The target is Stage V sporulation protein S from a Chloroflexia bacterium.

Target sequence: MQEIIREDDLRSGAADEYVDGSALQGQRLLDAPILVAEEPVGVQILKVSARSQPSMLAGAIAGVLRSGDIAQLQAIGAGAVNQAVKAIATARTYLEDDDIDLMCLPAFTQVELEGKQRTAISIRVEQF

Starting minibinder: SNYPTEEEYKEAKKEFKGKDKKEREKFLFDMLKSPDPKTRQIGIQLAAAYASGEDFDDDDDDD

Predicted structure:
């Protein structure tokens, strides 16, 4: 006659629990502190102007990243920001052969220009 | 150390200033790709100065 569904219907199955590498992200991290240890890296400041040549600035950016350092671009005004972003985009092309990917993070900062404090856009560029 | 001394930078800058425009760019890109960290660092500093148009040599002569 009728087998009452006493079994299996509630078996989620042991196979449903962590069957892949996803478990590496979940439970084992609760066990240990998140340790973000990076070796000290240098930060190299690159000042950008509206007259900066994007291709050569990109070369400097690529060189900084090839050295394992961070490039910090400082740009005052829209023209300088434009050249900085163009240079970053160009640097990606230079770095393709090095298997280096980059990321950038813009922020406001204060710089001194001609004896006055000015607000600038600072763009932190580093490999990831 | 891997950083250039002031004298090493000055010597490279002098050689750079002695080149015409096309040769300057080639000189810099060769340095920027150098496996030698000191040479690459010199290249970074020269390329940054050249790109921004703030070469110390040019500032005094224009006025």
């Amino acid at each position: 006659m009728q087998e009452i569904i006493r079994e299996d219907d509630l078996r989620s199955g042991a196979a449903d629990e962590y069957v892949d590498g996803s478990a590496l992200q979940g439970q084992r991290l609760l066990d240990a502190p998140i340790l973000v240890a990076e070796e000290p890296v240098g930060v190299q400041i690159l000042k950008v102007s509206a007259r900066s040549q994007p291709s050569m600035l990109a070369g400097a950016i690529a060189g900084v990243l090839r050295s394992g350092d961070i490039a910090q671009l400082q740009a005052i005004g829209a023209g300088a920001v434009n050249q900085a972003v163009k240079a970053i985009a160009t640097a990606r092309t230079y770095l393709e052969d090095d298997d280096i990917d980059l990321m950038c993070l813009p922020a406001f900062t204060q710089v001194e220009l001609e004896g006055k404090q000015r607000t600038a856009i600072s763009i932190r560029v580093e490999q990831f | 150390s891997n950083y250039p001394t002031e004298e090493e930078y000055k010597e490279a800058k002098k050689e750079f200033k002695g080149k015409d425009k096309k040769e300057r760019e080639k000189f810099l890109f060769d340095m920027l790709k150098s496996p030698d960290p000191k040479t690459r660092q010199i290249g970074i500093q020269l390329a940054a100065a050249y790109a921004s148009g703030e070469d110390f040599d040019d500032d005094d002569d224009d006025d």

Every structure and every effect on binding described here comes from computation, not experiment.

Trial 1 makes L32S/Y50K in the parent, meaning the best design so far. The binder's Leu32 rests on target Gly59 and hydrogen-bonds through its backbone to target Arg66, while its Tyr50 lies against target Met56. Does predicted binding go up, go down or stay flat?

Result: Sharply down, with no reliable placement on the target. Both mutations put polar groups where hydrophobic surfaces meet, so either could be responsible.

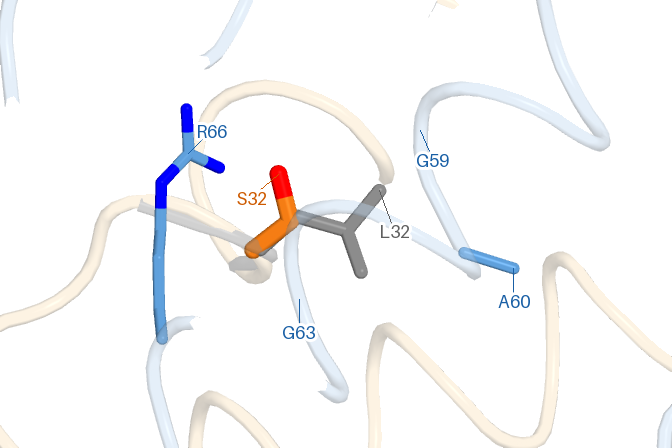
L32S overlaid on the parent's pose near target Gly59 and Arg66, with the old side chain gray, the new one orange and target residues blue. Only one of the repeated predictions is pictured each time, with dashes for its possible hydrogen bonds; the text follows the consensus of the predictions, so the two can differ.

Trial 2 is Y3Q/L28F. The binder's Tyr3 has no lasting target contact, and its Leu28 leans on target Met56. What is the expected outcome relative to the parent?

Result: Likely much impaired, and the binding mode becomes uncertain. A rigid phenyl ring may not fit the leucine's space, though Tyr3 could also matter to the binder's fold.

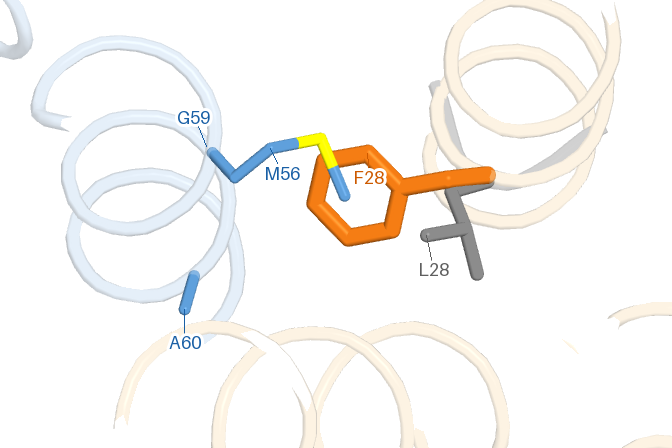
L28F beside target Met56, Gly59 and Ala60.

Trial 3 is A47G/A51L. In the binder's third helix, Ala47 touches target Met56 and Ala60. Ala51 touches target Met56 and Leu57 and shares a backbone hydrogen bond with target Gln53. Is predicted binding worse or better?

Result: Far worse, with no convincing complex. Glycine removes a packing methyl group and tends to weaken helices, while leucine may be too bulky where the backbones approach closely.

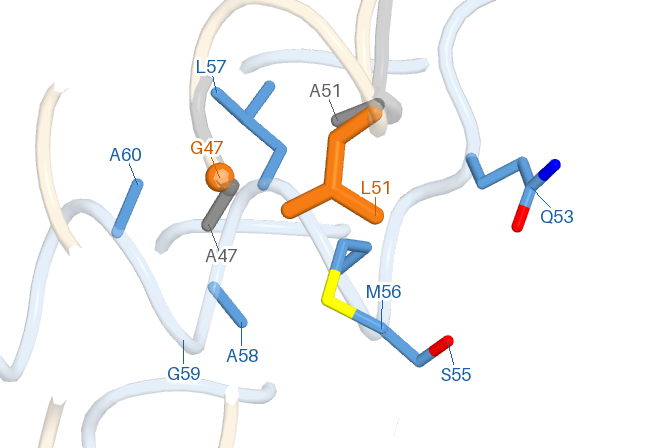
A47G/A51L overlaid on the parent's pose near target Gln53, Met56, Leu57 and Ala60.

Trial 4 is Y50R/A51G. Both original binder residues contact target Met56, and Ala51 also meets target Leu57 and Gln53. Would this tighten or loosen the modelled grip?

Result: Loosen it greatly. The binder shifts, with Arg50 still against Met56. Gly51 keeps the backbone bond to Gln53 but loses the packing on Met56 and Leu57, suggesting that this bond alone is not enough.

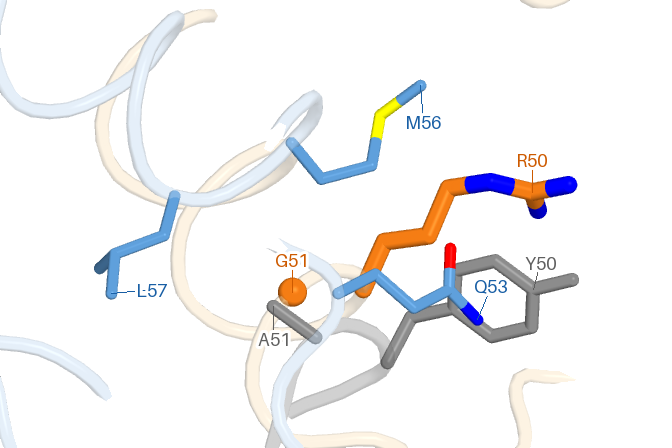
Y50R/A51G with target Gln53, Met56 and Leu57.

Trial 5 is L32E/Q41K. The binder's Leu32 covers target Gly59, and its Gln41 hydrogen-bonds to target Gln44. Is computed binding up, down or flat?

Result: Far down, without a dependable pose. Burying glutamate against glycine would be costly, and lysine cannot accept hydrogen bonds as glutamine can. Either might explain the drop.

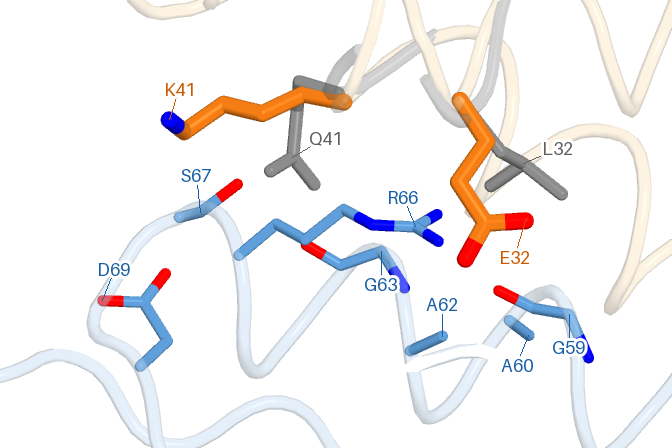
L32E/Q41K overlaid on the parent's pose near target Gly59, Gly63, Arg66 and Ser67.

Trial 6 is Q41K/A51N, changing the binder's hydrogen-bond partner for target Gln44 and its alanine against target Met56 and Leu57. How is binding expected to compare with the parent's?

Result: Likely much weaker, with no clear docking position. Asparagine is probably too large and polar for the alanine's niche, but Lys41 is common to this loss and the previous one.

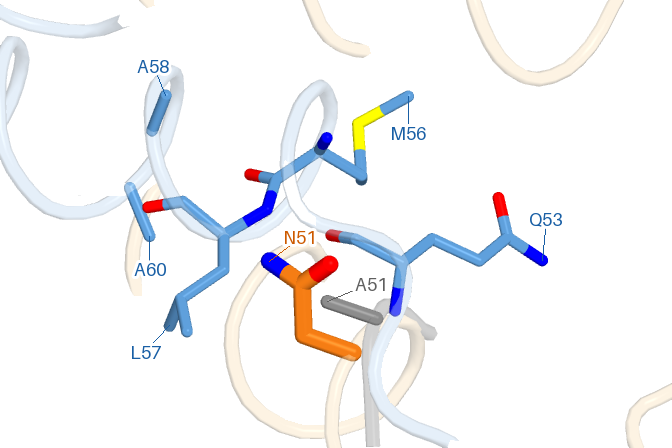
A51N overlaid on the parent's pose near target Gln53, Met56 and Leu57.

Trial 7 is E25A/A51D. The binder's Glu25, in its second helix, and Ala51 both press against target Met56. Does the prediction get worse or better?

Result: Much worse, and no trustworthy pose emerges. Alanine shortens the reach toward Met56, while aspartate brings charge to a hydrophobic patch. Both plausibly hurt.

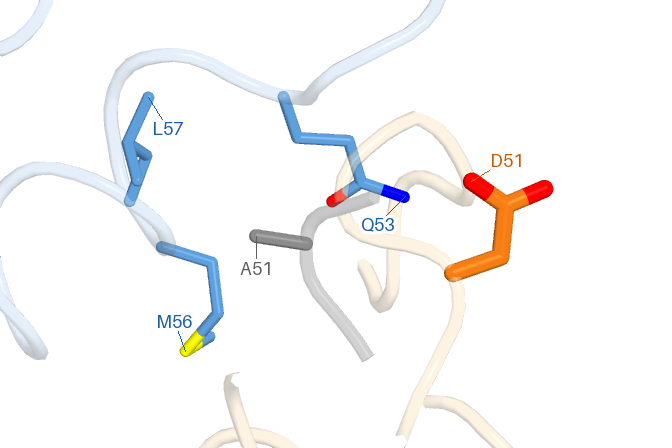
A51D overlaid on the parent's pose near target Gln53, Met56 and Leu57.

Trial 8 is I44M/A51Q. The binder's Ile44 sits on target Gly63 and Val64, and its Ala51 on target Met56 and Leu57. Should the predicted hold tighten or loosen?

Result: Loosen considerably, leaving the placement unresolved. Methionine stays hydrophobic but changes shape, and glutamine may crowd a spot that seems sized for alanine.

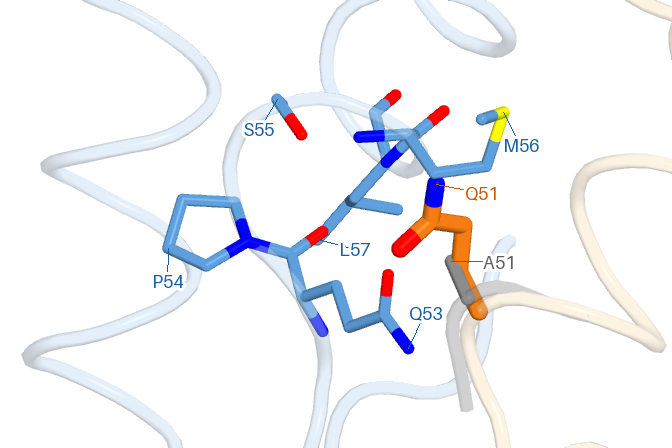
A51Q overlaid on the parent's pose near target Gln53, Met56 and Leu57.

Trial 9 is K33R/S52N. The binder's Lys33 only grazes target Arg66, and its Ser52 brushes the target's Lys47, Ser49 and Ser52. Does predicted binding rise, fall or stay flat?

Result: It rises, and both mutations carry forward into the new parent. The binder's Asn52 hydrogen-bonds to the backbone of target Lys47 and to target Ser52. The pose shifts, and binder Phe29 leaves target Gly59. Since Arg33 brings a like charge close to Arg66, the asparagine's longer polar reach is the likelier source of the gain.

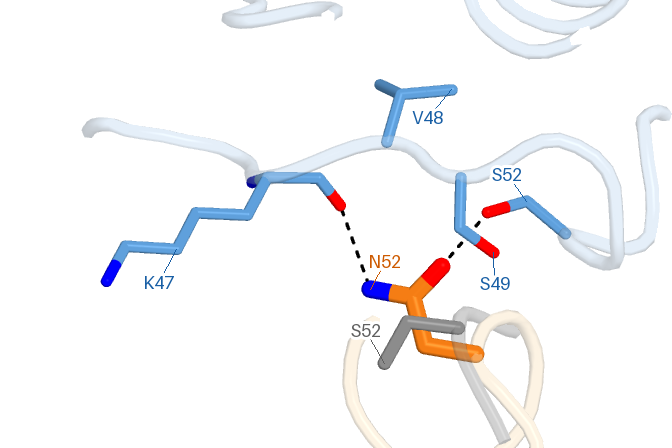
S52N with target Lys47, Val48, Ser49 and Ser52.

Trial 10 is A51G/N52R. The binder's Ala51 contacts target Met56 and Leu57, and its Asn52 bonds to target Lys47 and Ser52. What is expected relative to the parent?

Result: Likely a large loss. Gly51 again keeps only its backbone bond to target Gln53, Arg52 lies against Lys47 without the asparagine's hydrogen bonds, and binder Ala47 loses Met56. Packing and polar anchoring appear to suffer together.

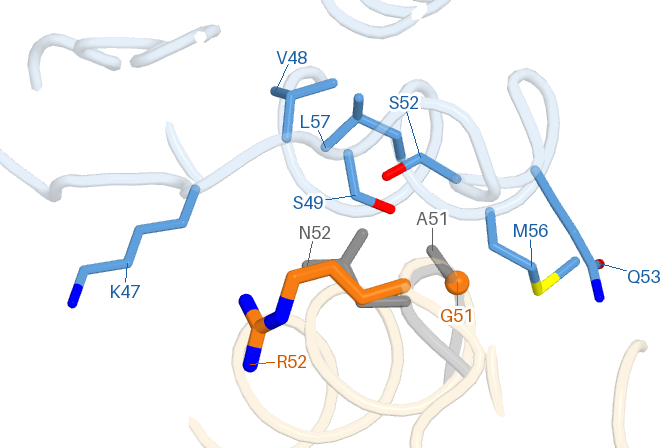
A51G/N52R with target Lys47, Ser52, Gln53, Met56 and Leu57.

Trial 11 is F29L/R33K. The binder's Phe29 nestles against target Met56 and Tyr94, and its Arg33 is near target Arg66. Is modelled binding worse or better?

Result: Neither; it is about the same, so the parent stays. Leu29 keeps both partners, Lys33 hardly reaches Arg66, and binder Ala47 loses target Met56. Position 29 seems not to require a ring, and undoing K33R without evident cost points again to Asn52.

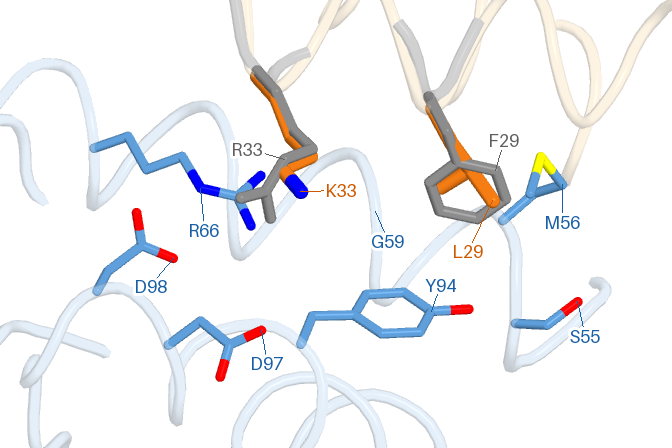
F29L/R33K with target Met56, Arg66 and Tyr94.

Trial 12 is N2Y/L32S. The binder's Asn2 makes no consistent target contact, while its Leu32 meets target Gly59 and Arg66. Would the computed grip tighten or loosen?

Result: Loosen severely, with no credible bound arrangement. Leu32 is the stronger suspect, since every variant replacing it fares this way. A glycine leaves the target helix exposed, and leucine probably covers it better than serine or glutamate can.

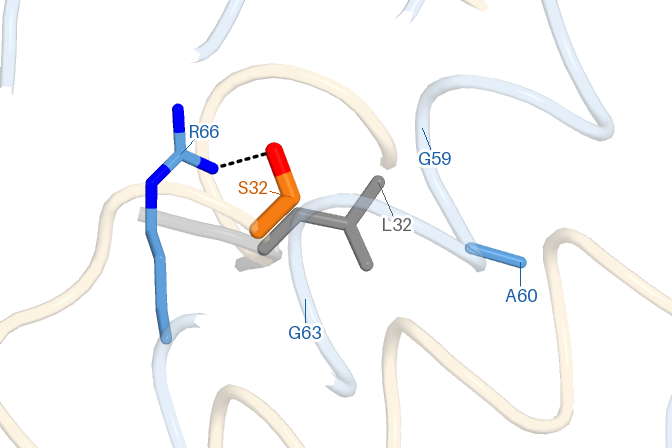
L32S near target Gly59, Ala60, Gly63 and Arg66.

Trial 13 is Q41N/Y50F. The binder's Gln41 hydrogen-bonds to target Gln44. In this parent, its Tyr50 touches target Met56 and bonds through its backbone to target Gln53. Is predicted binding up, down or flat?

Result: Steeply down. Asn41 retains Gln44 and Phe50 retains Met56, but the bond from position 50 to Gln53 goes, as does binder Ala47's contact with Met56. Binder Tyr3 gains a hydrogen bond to target Asp69. These modest changes do not readily explain so large a drop.

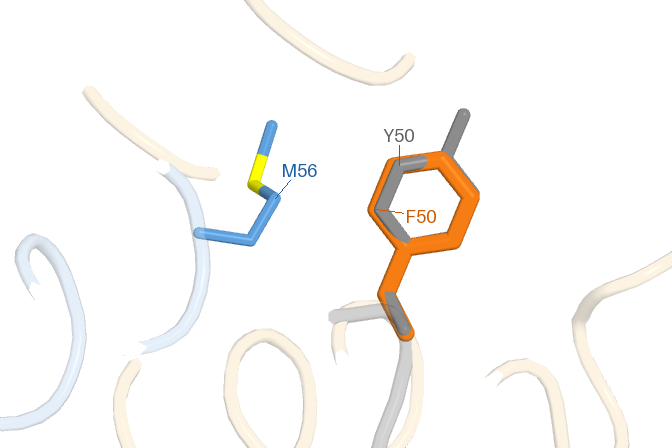
Y50F beside target Met56, with the parent overlaid on the new pose.

Trial 14 is E25Y/N52L. The binder's Glu25 lies along target Met56, and its Asn52 bonds to target Lys47 and Ser52. What is the expected effect on binding?

Result: Likely impaired. In a shifted pose, Tyr25 keeps Met56 and hydrogen-bonds to target Ser55, Leu52 touches target Lys47 and Val48, and binder Phe29 regains target Gly59. The added contacts apparently fail to repay the loss of the asparagine's hydrogen bonds.

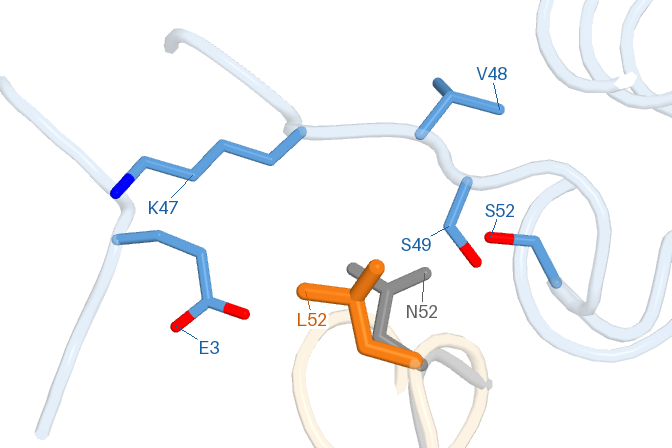
N52L with target Lys47, Val48, Ser49 and Ser52.

Trial 15 is I44V/Y50P. The binder's Ile44 covers target Gly63 and Val64, while its Tyr50 engages target Met56 and Gln53. Is binding predicted to be worse or better?

Result: Far worse, and the complex is poorly defined. Proline probably distorts the third helix, and the shorter valine may leave a gap.

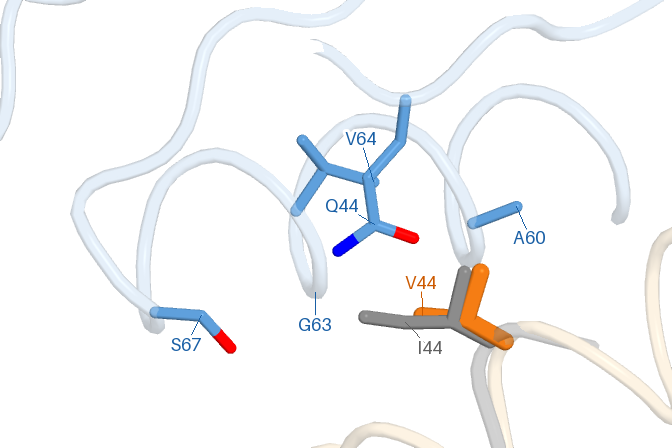
I44V overlaid on the parent's pose near target Ala60, Gly63 and Val64.

Trial 16 is F29Y/N52A. The binder's Phe29 contacts target Met56 and Tyr94, and its Asn52 bonds to target Lys47 and Ser52. Does the modelled hold tighten or loosen?

Result: It loosens greatly. Tyr29 keeps its packing and adds hydrogen bonds to target Tyr94 and the backbone of target Ser55, but Ala52 scarcely reaches target Ser52. Losing the asparagine is a plausible cause, although burying the new hydroxyl may also carry a cost.

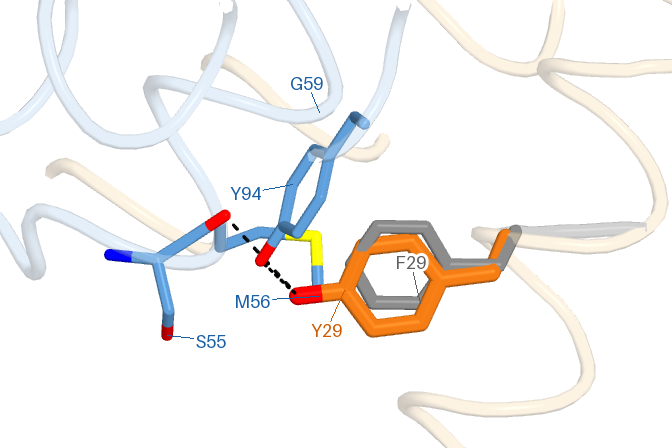
F29Y with target Ser55, Met56, Gly59 and Tyr94.

Trial 17 is E54Y/D55N. The binder's Glu54 and Asp55 sit in the loop after the third helix, with no persistent target contacts. Does computed binding go up, go down or stay flat?

Result: Up, and both mutations join the parent. Neither new residue settles against the target, but the pose shifts and binder Glu25 gains a hydrogen bond to target Gln53. Removing negative charge from this acidic tail may help indirectly; the contacts leave the cause open.

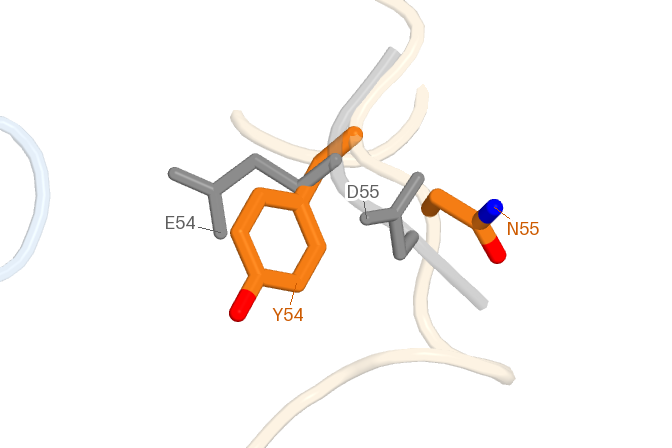
E54Y/D55N with the parent overlaid on the new pose and no target residue near enough to draw.

Trial 18 is R33Q/Y50L. The binder's Arg33 now just skims target Arg66, and its Tyr50 rests on target Met56. How should predicted binding compare with the parent's?

Result: Likely much impaired. Gln33 remains marginal, while Leu50 touches Met56 and bonds through its backbone to target Gln53. As the pose shifts, binder Phe29 regains target Gly59 and binder Glu25 loses Gln53. Tyrosine may seat the helix better, but the contacts do not establish why.

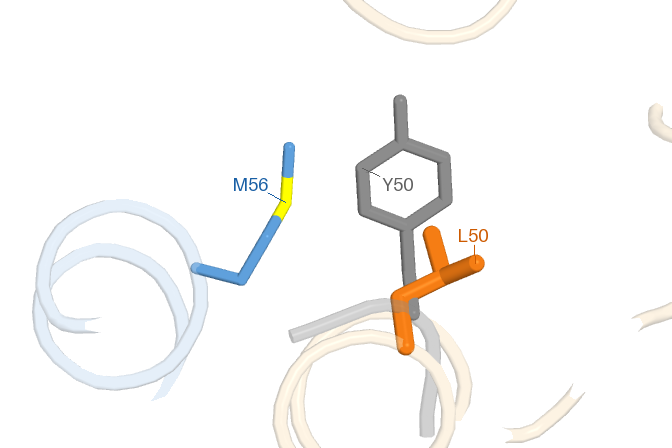
Y50L beside target Met56, with the parent overlaid on the new pose.

The best design comes from trial 17 and carries K33R/S52N/E54Y/D55N. It is predicted to bind far better than the start, with a confidently modelled interface.

Final sequence: SNYPTEEEYKEAKKEFKGKDKKEREKFLFDMLRSPDPKTRQIGIQLAAAYANGYNFDDDDDDD

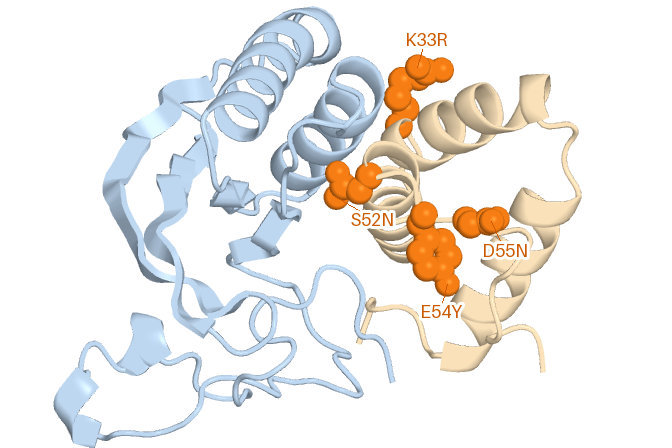
The final complex, with the target pale blue, the binder pale orange and side chains that differ from the start as orange spheres.

The predictions favor a binder that closely covers the target helix around Met56, Gly59, Ala60 and Gly63. Binder Glu25, Leu28, Phe29, Ala47, Tyr50 and Ala51 surround Met56, while Leu32 and Ile44 supply hydrophobic bulk over the glycines. Small alanines appear to suit positions 47 and 51, tyrosine is preferred at 50, and leucine seems tolerable at 29.

At the edges, the models favor hydrogen bonding: binder Asn52 to target Lys47 and Ser52, Glu25 and the Ala51 backbone to target Gln53, Gln41 to target Gln44, and Arg40 to target Ser67. A less acidic loop at binder positions 54 and 55 may also help.

The predictions argue against polar residues at binder position 32, glycine or larger side chains at 51, and replacing Tyr50 or Asn52. Because every mutation is tested in a pair, these preferences are inferences, strongest where the same position recurs with different partners.